User: Which surface does my minibinder cover on its target, a DUF2630 family protein from Nocardioides?

Target: MADDITDNDTRTELDRVEAQIADLRQTVRDLRAGLNDAGPTDPQDRSLVLSQAEEQEAIIGQLERRRDHLRDRLGPG

Starting binder: SEELFRLLVELARKVAREEKATSVVAYENPLGFLRAKIRAGDDGIIIQIHKGRAIIVFSDPEKPALDLTIEEARRYVAQ

In silico complex, binder last:
Amino acid sequence: MADDITDNDTRTELDRVEAQIADLRQTVRDLRAGLNDAGPTDPQDRSLVLSQAEEQEAIIGQLERRRDHLRDRLGPG
Amino acid sequence: SEELFRLLVELARKVAREEKATSVVAYENPLGFLRAKIRAGDDGIIIQIHKGRAIIVFSDPEKPALDLTIEEARRYVAQ
């Protein structure tokens, strides 16, 4: 009974974290697409956009470690 | 965005106290990303306010990732 409640909470957070990763990955794609379209040509402005994509990827990395931890908690099956 | 930066600072202060942080940096960049980076021992904690959401993410994978609306974040810091 307590394990079922814990699994439901874990599944709920996992679903939220997976959605959050997807949202942040879209932000990274949008930042990078802006560089390839009519985006900034000044080197400092381009460097700023690239650094923000890298910062978003760092957040994604921490979320992916949490996602993997939650998946391990739920176990196979 | 001065109100959101203040909220970021309040979030960062609360998290830093709770985690017994050794350093806190909060900033806004020209693209409008609001971030705080907090060091608490080996844990690196990132707070980001973007698109009406405040996220709090730990490098320690055993700690929950938090995702708050601005209203929820304001209530969180008021506690």

Reply: It covers a helical face, where the target's hydrophobic Leu48, Val49, Ile59 and Leu63 lie among polar Gln52, Glu55, Gln56, Gln62 and Arg66. The 79-residue binder meets this face with strands and loops. All structures and binding outcomes here come from computation, not measurement.

User: What happens with Gly44→Asn and Ala65→Pro in the binder?

Reply: Predicted affinity increases, and this becomes the parent sequence, the best so far and the basis for the next round. In a binder loop, Pro65 trades alanine's backbone hydrogen bond to target Glu13 for packing against target Val17, Leu63 and Arg66. Strand position 44 still only grazes target Gln62. Proline may steady the loop, but neither substitution is tested alone.

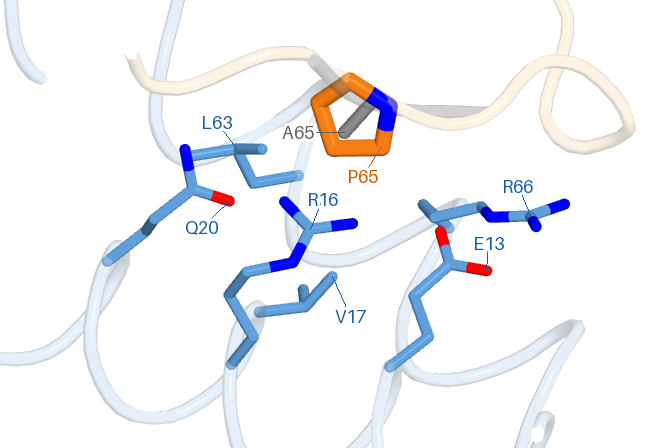
Ala65→Pro, with the old side chain gray, the new one orange, and target residues including Val17, Leu63 and Arg66 blue. Each close-up shows one of several predicted models, with close polar atoms joined by dashes; the discussion ignores those that don't recur across predictions.

User: What about Val57→His?

Reply: The variant is predicted to bind far more weakly. Valine, on the binder's fourth strand, nestles against target Ile59, Gln62 and Leu63. Histidine may be too bulky there, although no reliable bound arrangement emerges to show it.

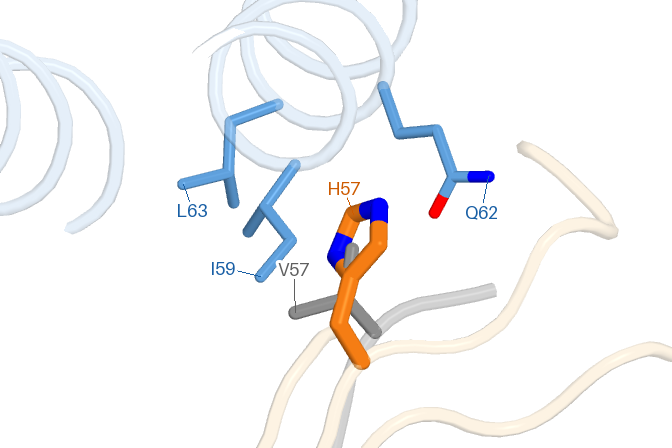
Val57→His beside target Ile59, Gln62 and Leu63.

User: And Phe58→Ile, Pro61→Ile and Pro65→Thr together?

Reply: Predicted affinity decreases. All three positions keep their contacts, and Thr65 adds a backbone hydrogen bond to target Glu13. However, binder Gln48 and Val57 come away from target Ile59, and Val57 loses its backbone bond to target Gln62, suggesting that the sheet sits less snugly.

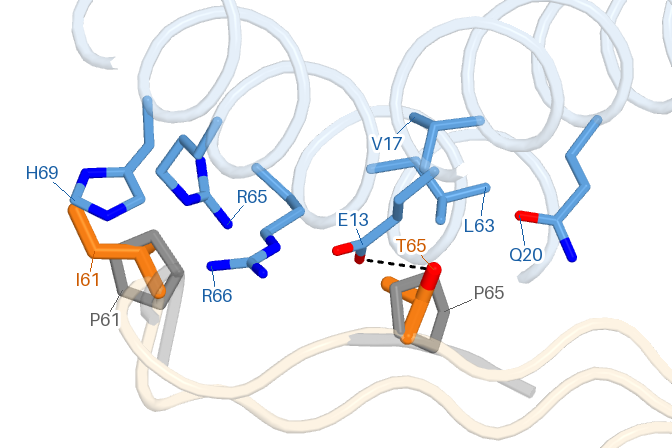
Pro65→Thr and Pro61→Ile with target Glu13, Leu63, Arg66 and His69.

User: How do Phe33→Ala and Arg35→Gln fare?

Reply: Predicted affinity decreases sharply. The binder's loop residue Phe33 spans target Thr27, Leu31, Gln52 and Gln56, while its strand residue Arg35 hydrogen-bonds to target Gln52 and leans on Glu55. The shorter replacements hardly reach the target, and either loss could be responsible.

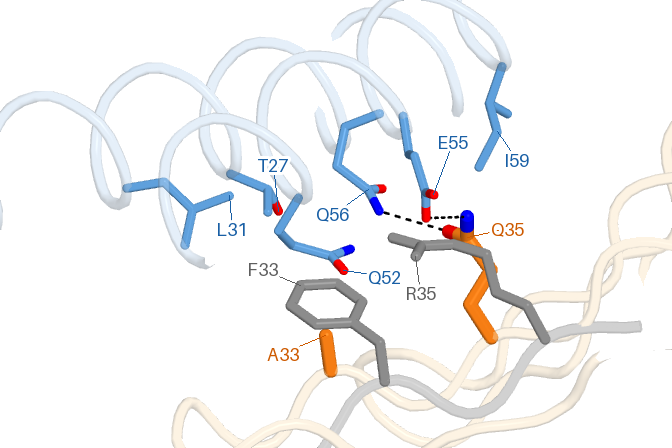
Arg35→Gln and Phe33→Ala facing target Thr27, Leu31, Gln52 and Glu55.

User: What comes of Leu31→Ile, Gln48→Ala and Val57→Phe?

Reply: This combination is predicted to bind much more weakly. In the parent sequence, Leu31 covers target Leu48, Val49 and Gln52, Gln48 hydrogen-bonds to target Gln56, and both Gln48 and Val57 touch target Ile59. The variant cannot be placed with confidence, so crowding by phenylalanine is only one possible cause.

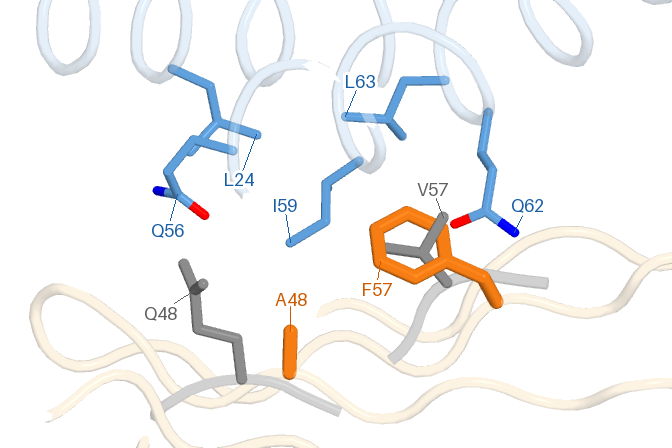
Val57→Phe and Gln48→Ala near target Gln56, Ile59 and Leu63.

User: What do Glu10→Arg and Val57→Ile do?

Reply: They bring a large decrease in predicted affinity. Binder position 10, in a helix, has no lasting target contact either way. Ile57 keeps target Gln62 and Leu63 but loses Ile59, while binder Gln48 loses target Gln56 and Ile59, and binder Phe33 loses target Gln52. One extra carbon may be enough to shift the sheet.

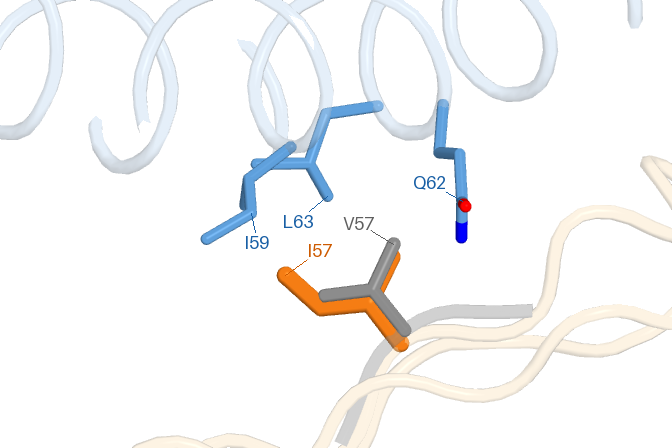
Val57→Ile among target Ile59, Gln62 and Leu63.

User: And Phe58→Leu alone?

Reply: It is predicted to bind more weakly. This strand phenylalanine only brushes target Gln62. Leucine makes a backbone hydrogen bond there, but neighbouring binder Ser59 loses its packing against that glutamine. The ring may support the binder's local shape.

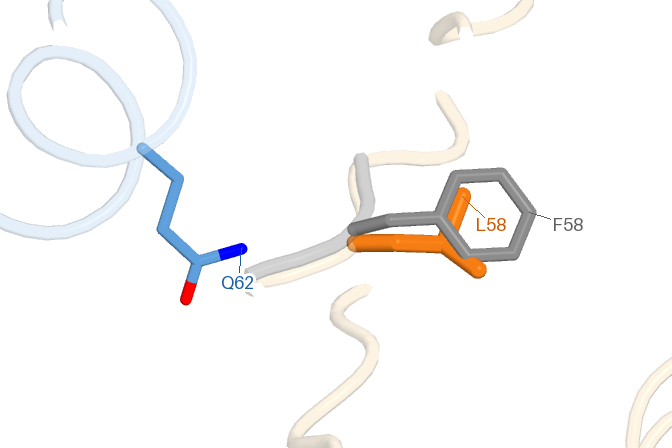
Phe58→Leu next to target Gln62.

User: How does Pro61→Asp turn out?

Reply: Predicted affinity decreases greatly. The loop proline rests against target Arg65 and His69, with a backbone hydrogen bond to Arg66. Aspartate might seem suited to those arginines, yet it yields no dependable model of the complex. Proline's shape and rigidity may matter more than charge.

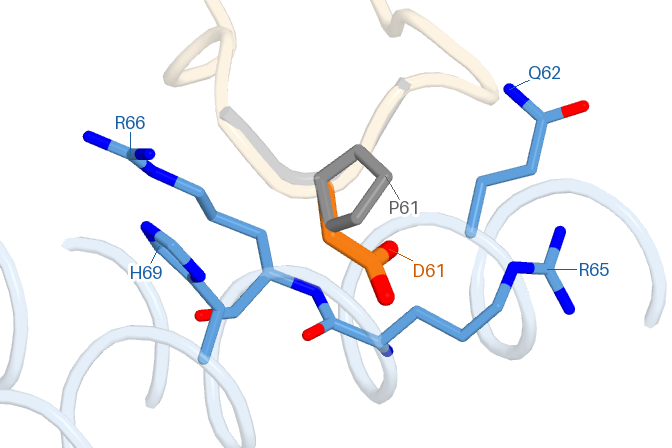
Pro61→Asp, overlaid on the parent sequence's pose, with target Arg65, Arg66 and His69.

User: What about Leu34→Asn?

Reply: This variant is predicted to bind more tightly and becomes the parent sequence. Neither residue at this second-strand position touches the target consistently. Binder Glu62 gains packing against target His69, but the contacts do not really explain the improvement.

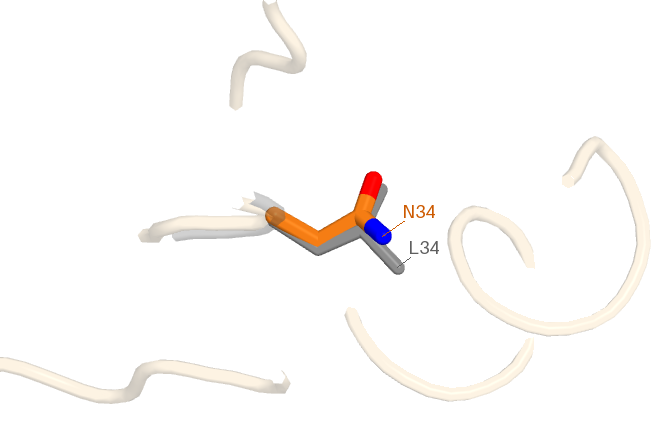
Leu34→Asn, with no target residue near enough to draw.

User: What follows from Glu62→Pro and Asp67→Glu?

Reply: Predicted affinity decreases steeply. In the loop, Pro62 keeps the backbone bond to target Arg66 but loses His69. On the fifth strand, Glu67 hydrogen-bonds to target Gln20, where aspartate simply packs. Despite other new hydrogen bonds, binder Phe33 and Val57 lose target Gln56 and Ile59 respectively, which may outweigh the gains.

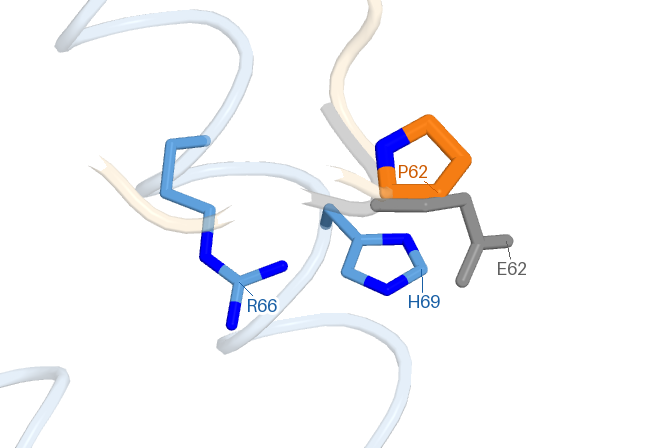
Glu62→Pro beside target Arg66 and His69.

User: And Pro64→Leu?

Reply: The design is predicted to bind far more weakly. This loop position switches from target Arg66 to Glu13, and binder Asn44 and Phe58 lose their backbone bonds to target Gln62. Proline plausibly holds the loop in a shape that aligns the nearby strands.

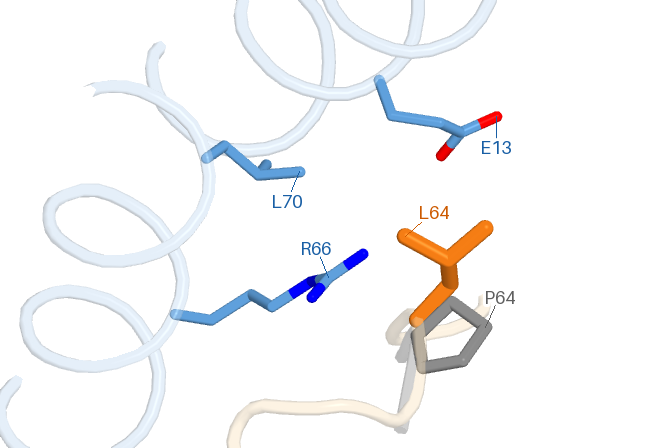
Pro64→Leu with target Glu13, Arg66 and Leu70.

User: How does the round with Phe58→Arg and Glu62→Asp go?

Reply: Predicted affinity decreases. Both positions keep their backbone bonds, and Asp62 hydrogen-bonds to target His69. The cost may lie nearby: binder Val57 loses its backbone bond to target Gln62, binder Ser59 leaves that same residue, and binder Pro65 leaves target Val17.

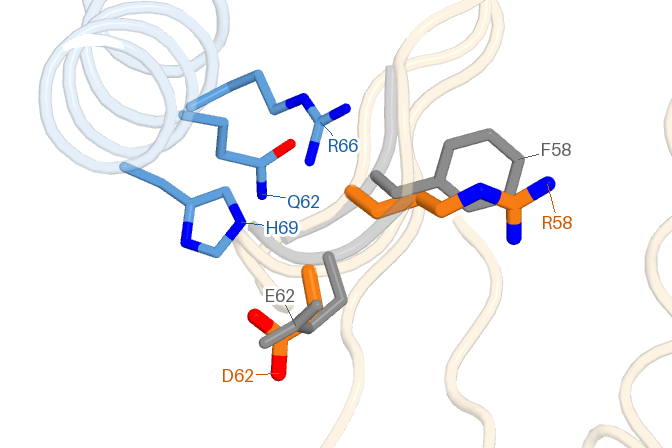
Glu62→Asp and Phe58→Arg near target Gln62, Arg66 and His69.

User: What about Tyr27→Glu, Ile55→Leu and Val57→Thr?

Reply: Predicted affinity increases, and all three strand substitutions enter the parent sequence. Thr57, similar in size to valine, retains packing against target Ile59, Gln62 and Leu63, and its hydrogen bond to Gln62 can now use a hydroxyl. Leu55 exchanges packing on target Ile59 for several glancing contacts, while binder position 27 skims target Gln52 instead of Glu55. The credit cannot be divided among them.

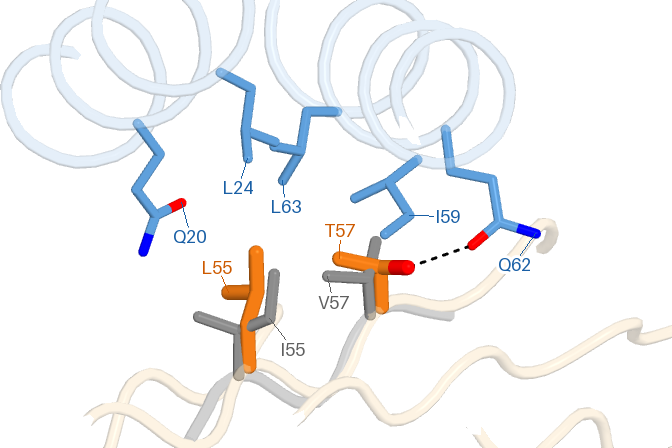
Val57→Thr and Ile55→Leu facing target Leu24, Ile59, Gln62 and Leu63.

User: What does Leu55→Trp do?

Reply: It is predicted to bind more weakly. Tryptophan presses against target Gln20 and Leu24, which leucine only grazes. The contacts leave the decline unexplained, but more packing evidently does not guarantee a better prediction.

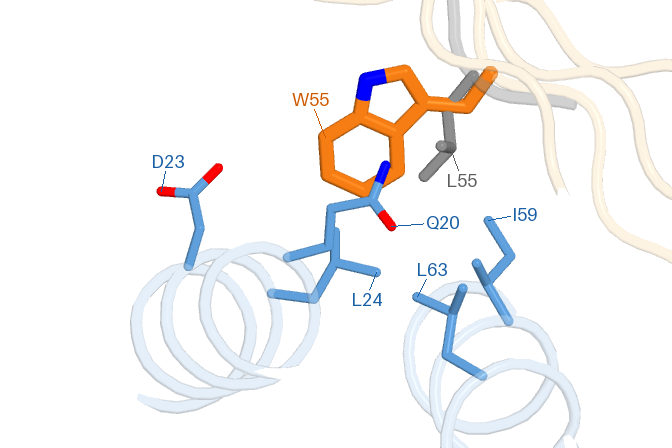
Leu55→Trp near target Gln20, Asp23 and Leu24.

User: And Thr57→Ile?

Reply: There is a large decrease in predicted affinity. Isoleucine still meets target Ile59 and Leu63 but holds Gln62 only through a backbone bond, and binder Ile46 loses target Ala58. This isolated substitution strengthens the inference that binder position 57 has little spare room.

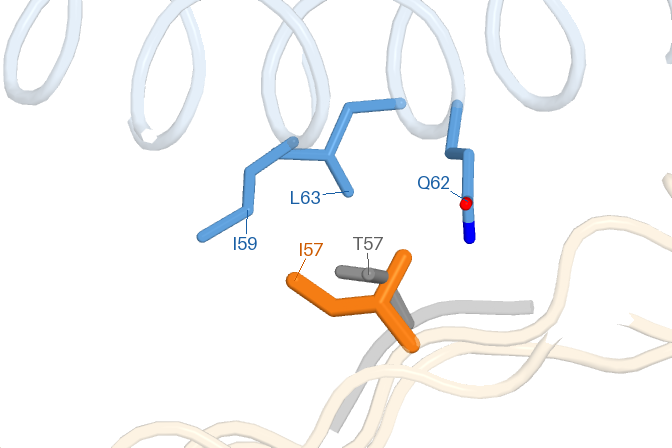
Thr57→Ile against target Ile59, Gln62 and Leu63.

User: How about Phe33→Met, Gln48→Thr and Pro65→Leu?

Reply: Together they decrease predicted affinity. Met33 gives up target Thr27, and the shorter Thr48 loses the hydrogen bond to target Gln56 and most contact with Ile59. Leu65 gains target Glu13, Arg16 and Val17 but leaves Arg66. Those gains apparently fail to offset the losses.

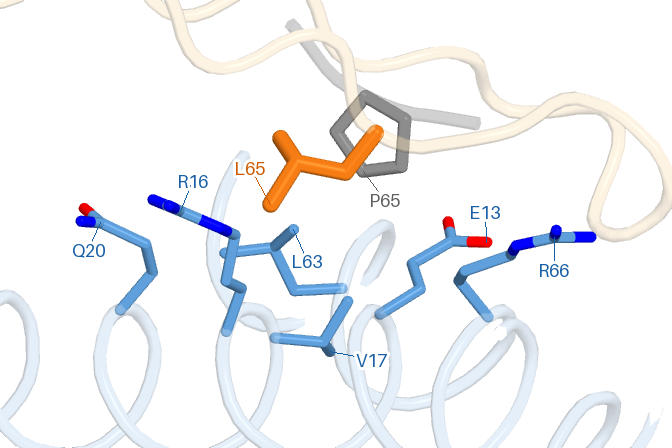
Pro65→Leu with target Glu13, Arg16, Val17 and Arg66.

User: What happens with Asn44→Ser?

Reply: Predicted affinity is essentially unchanged, so the parent sequence keeps asparagine. Both residues make a backbone hydrogen bond to target Gln62, which probably depends little on the side chain.

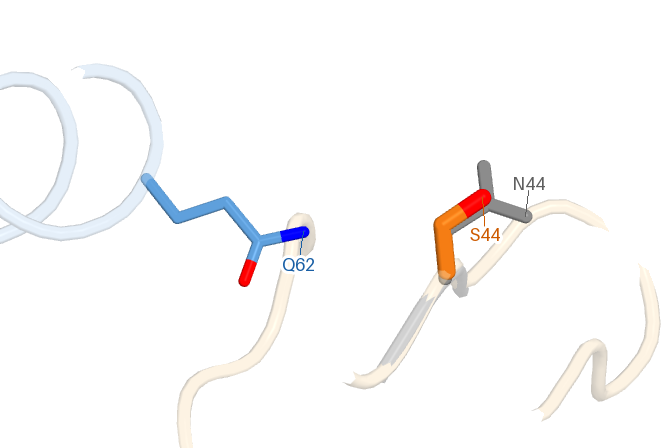
Asn44→Ser beside target Gln62.

User: And Asn29→Thr, His50→Glu and Pro65→Phe?

Reply: The result is predicted to bind much more weakly. Phe65 spreads onto target Glu13, Arg16, Val17 and Gln20, and strand residue Glu50 gains a hydrogen bond to target Thr27. However, loop position 29 loses its bond to target Gln52, while binder Leu31 and Ile46 lose target Leu48 and Ala58 respectively. The new contacts may pull the binder off its seat.

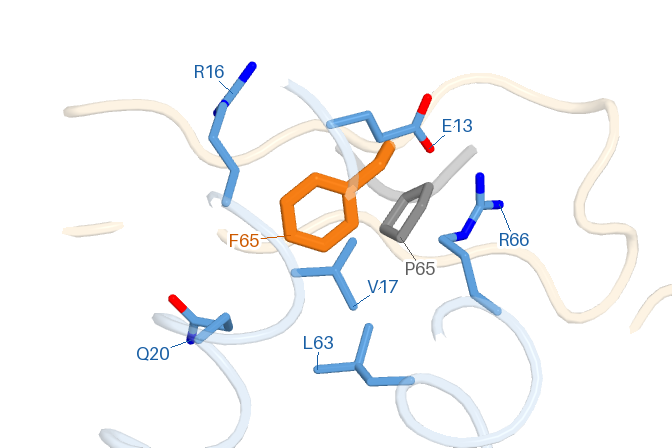
Pro65→Phe among target Glu13, Arg16, Val17 and Gln20.

User: What about Asn29→Thr with Thr57→Val?

Reply: Predicted affinity stays about level, and the parent sequence stands. Thr29 again lacks the bond to target Gln52, while Val57 packs against target Gln62 and Leu63 with a backbone bond to Gln62. This suggests that neither replaced side chain's hydrogen bond is essential.

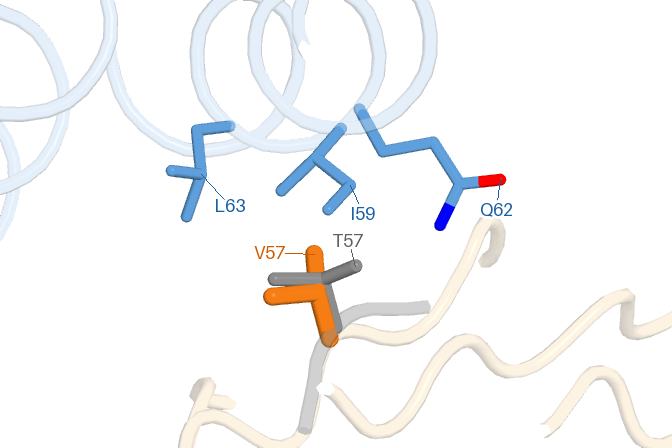
Thr57→Val with target Ile59, Gln62 and Leu63.

User: Which design is best overall?

Reply: The one carrying Tyr27→Glu, Leu34→Asn, Gly44→Asn, Ile55→Leu, Val57→Thr and Ala65→Pro. It is predicted to bind far more tightly than the starting binder, with a confidently modelled interface.

Final binder: SEELFRLLVELARKVAREEKATSVVAEENPLGFNRAKIRAGDDNIIIQIHKGRALITFSDPEKPPLDLTIEEARRYVAQ

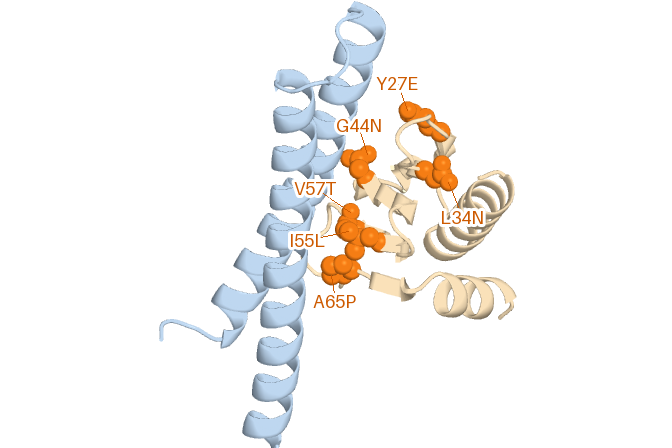
The whole final complex, with the target pale blue, the binder pale orange and the substituted side chains as orange spheres.

User: What does this target want from a binder?

Reply: The predictions favor a small branched residue, threonine or valine, at binder position 57, against target Ile59, Gln62 and Leu63, with binder Ile46 packing alongside. Around target Gln52 and Gln56, they favor keeping the binder's hydrophobic Leu31, aromatic Phe33 and long, polar Arg35 and Gln48, though that evidence comes from combined substitutions. Binder Lys37 forms a salt bridge with target Glu55 but is untested.

Near target Arg66, they favor prolines at binder positions 61 and 64, and probably 65. They also prefer phenylalanine at binder position 58 and asparagine over leucine at 34, despite little direct packing. They argue against anything larger than valine at 57, tryptophan at 55, replacing the loop prolines, and gaining contacts at the edge at the expense of the central fit.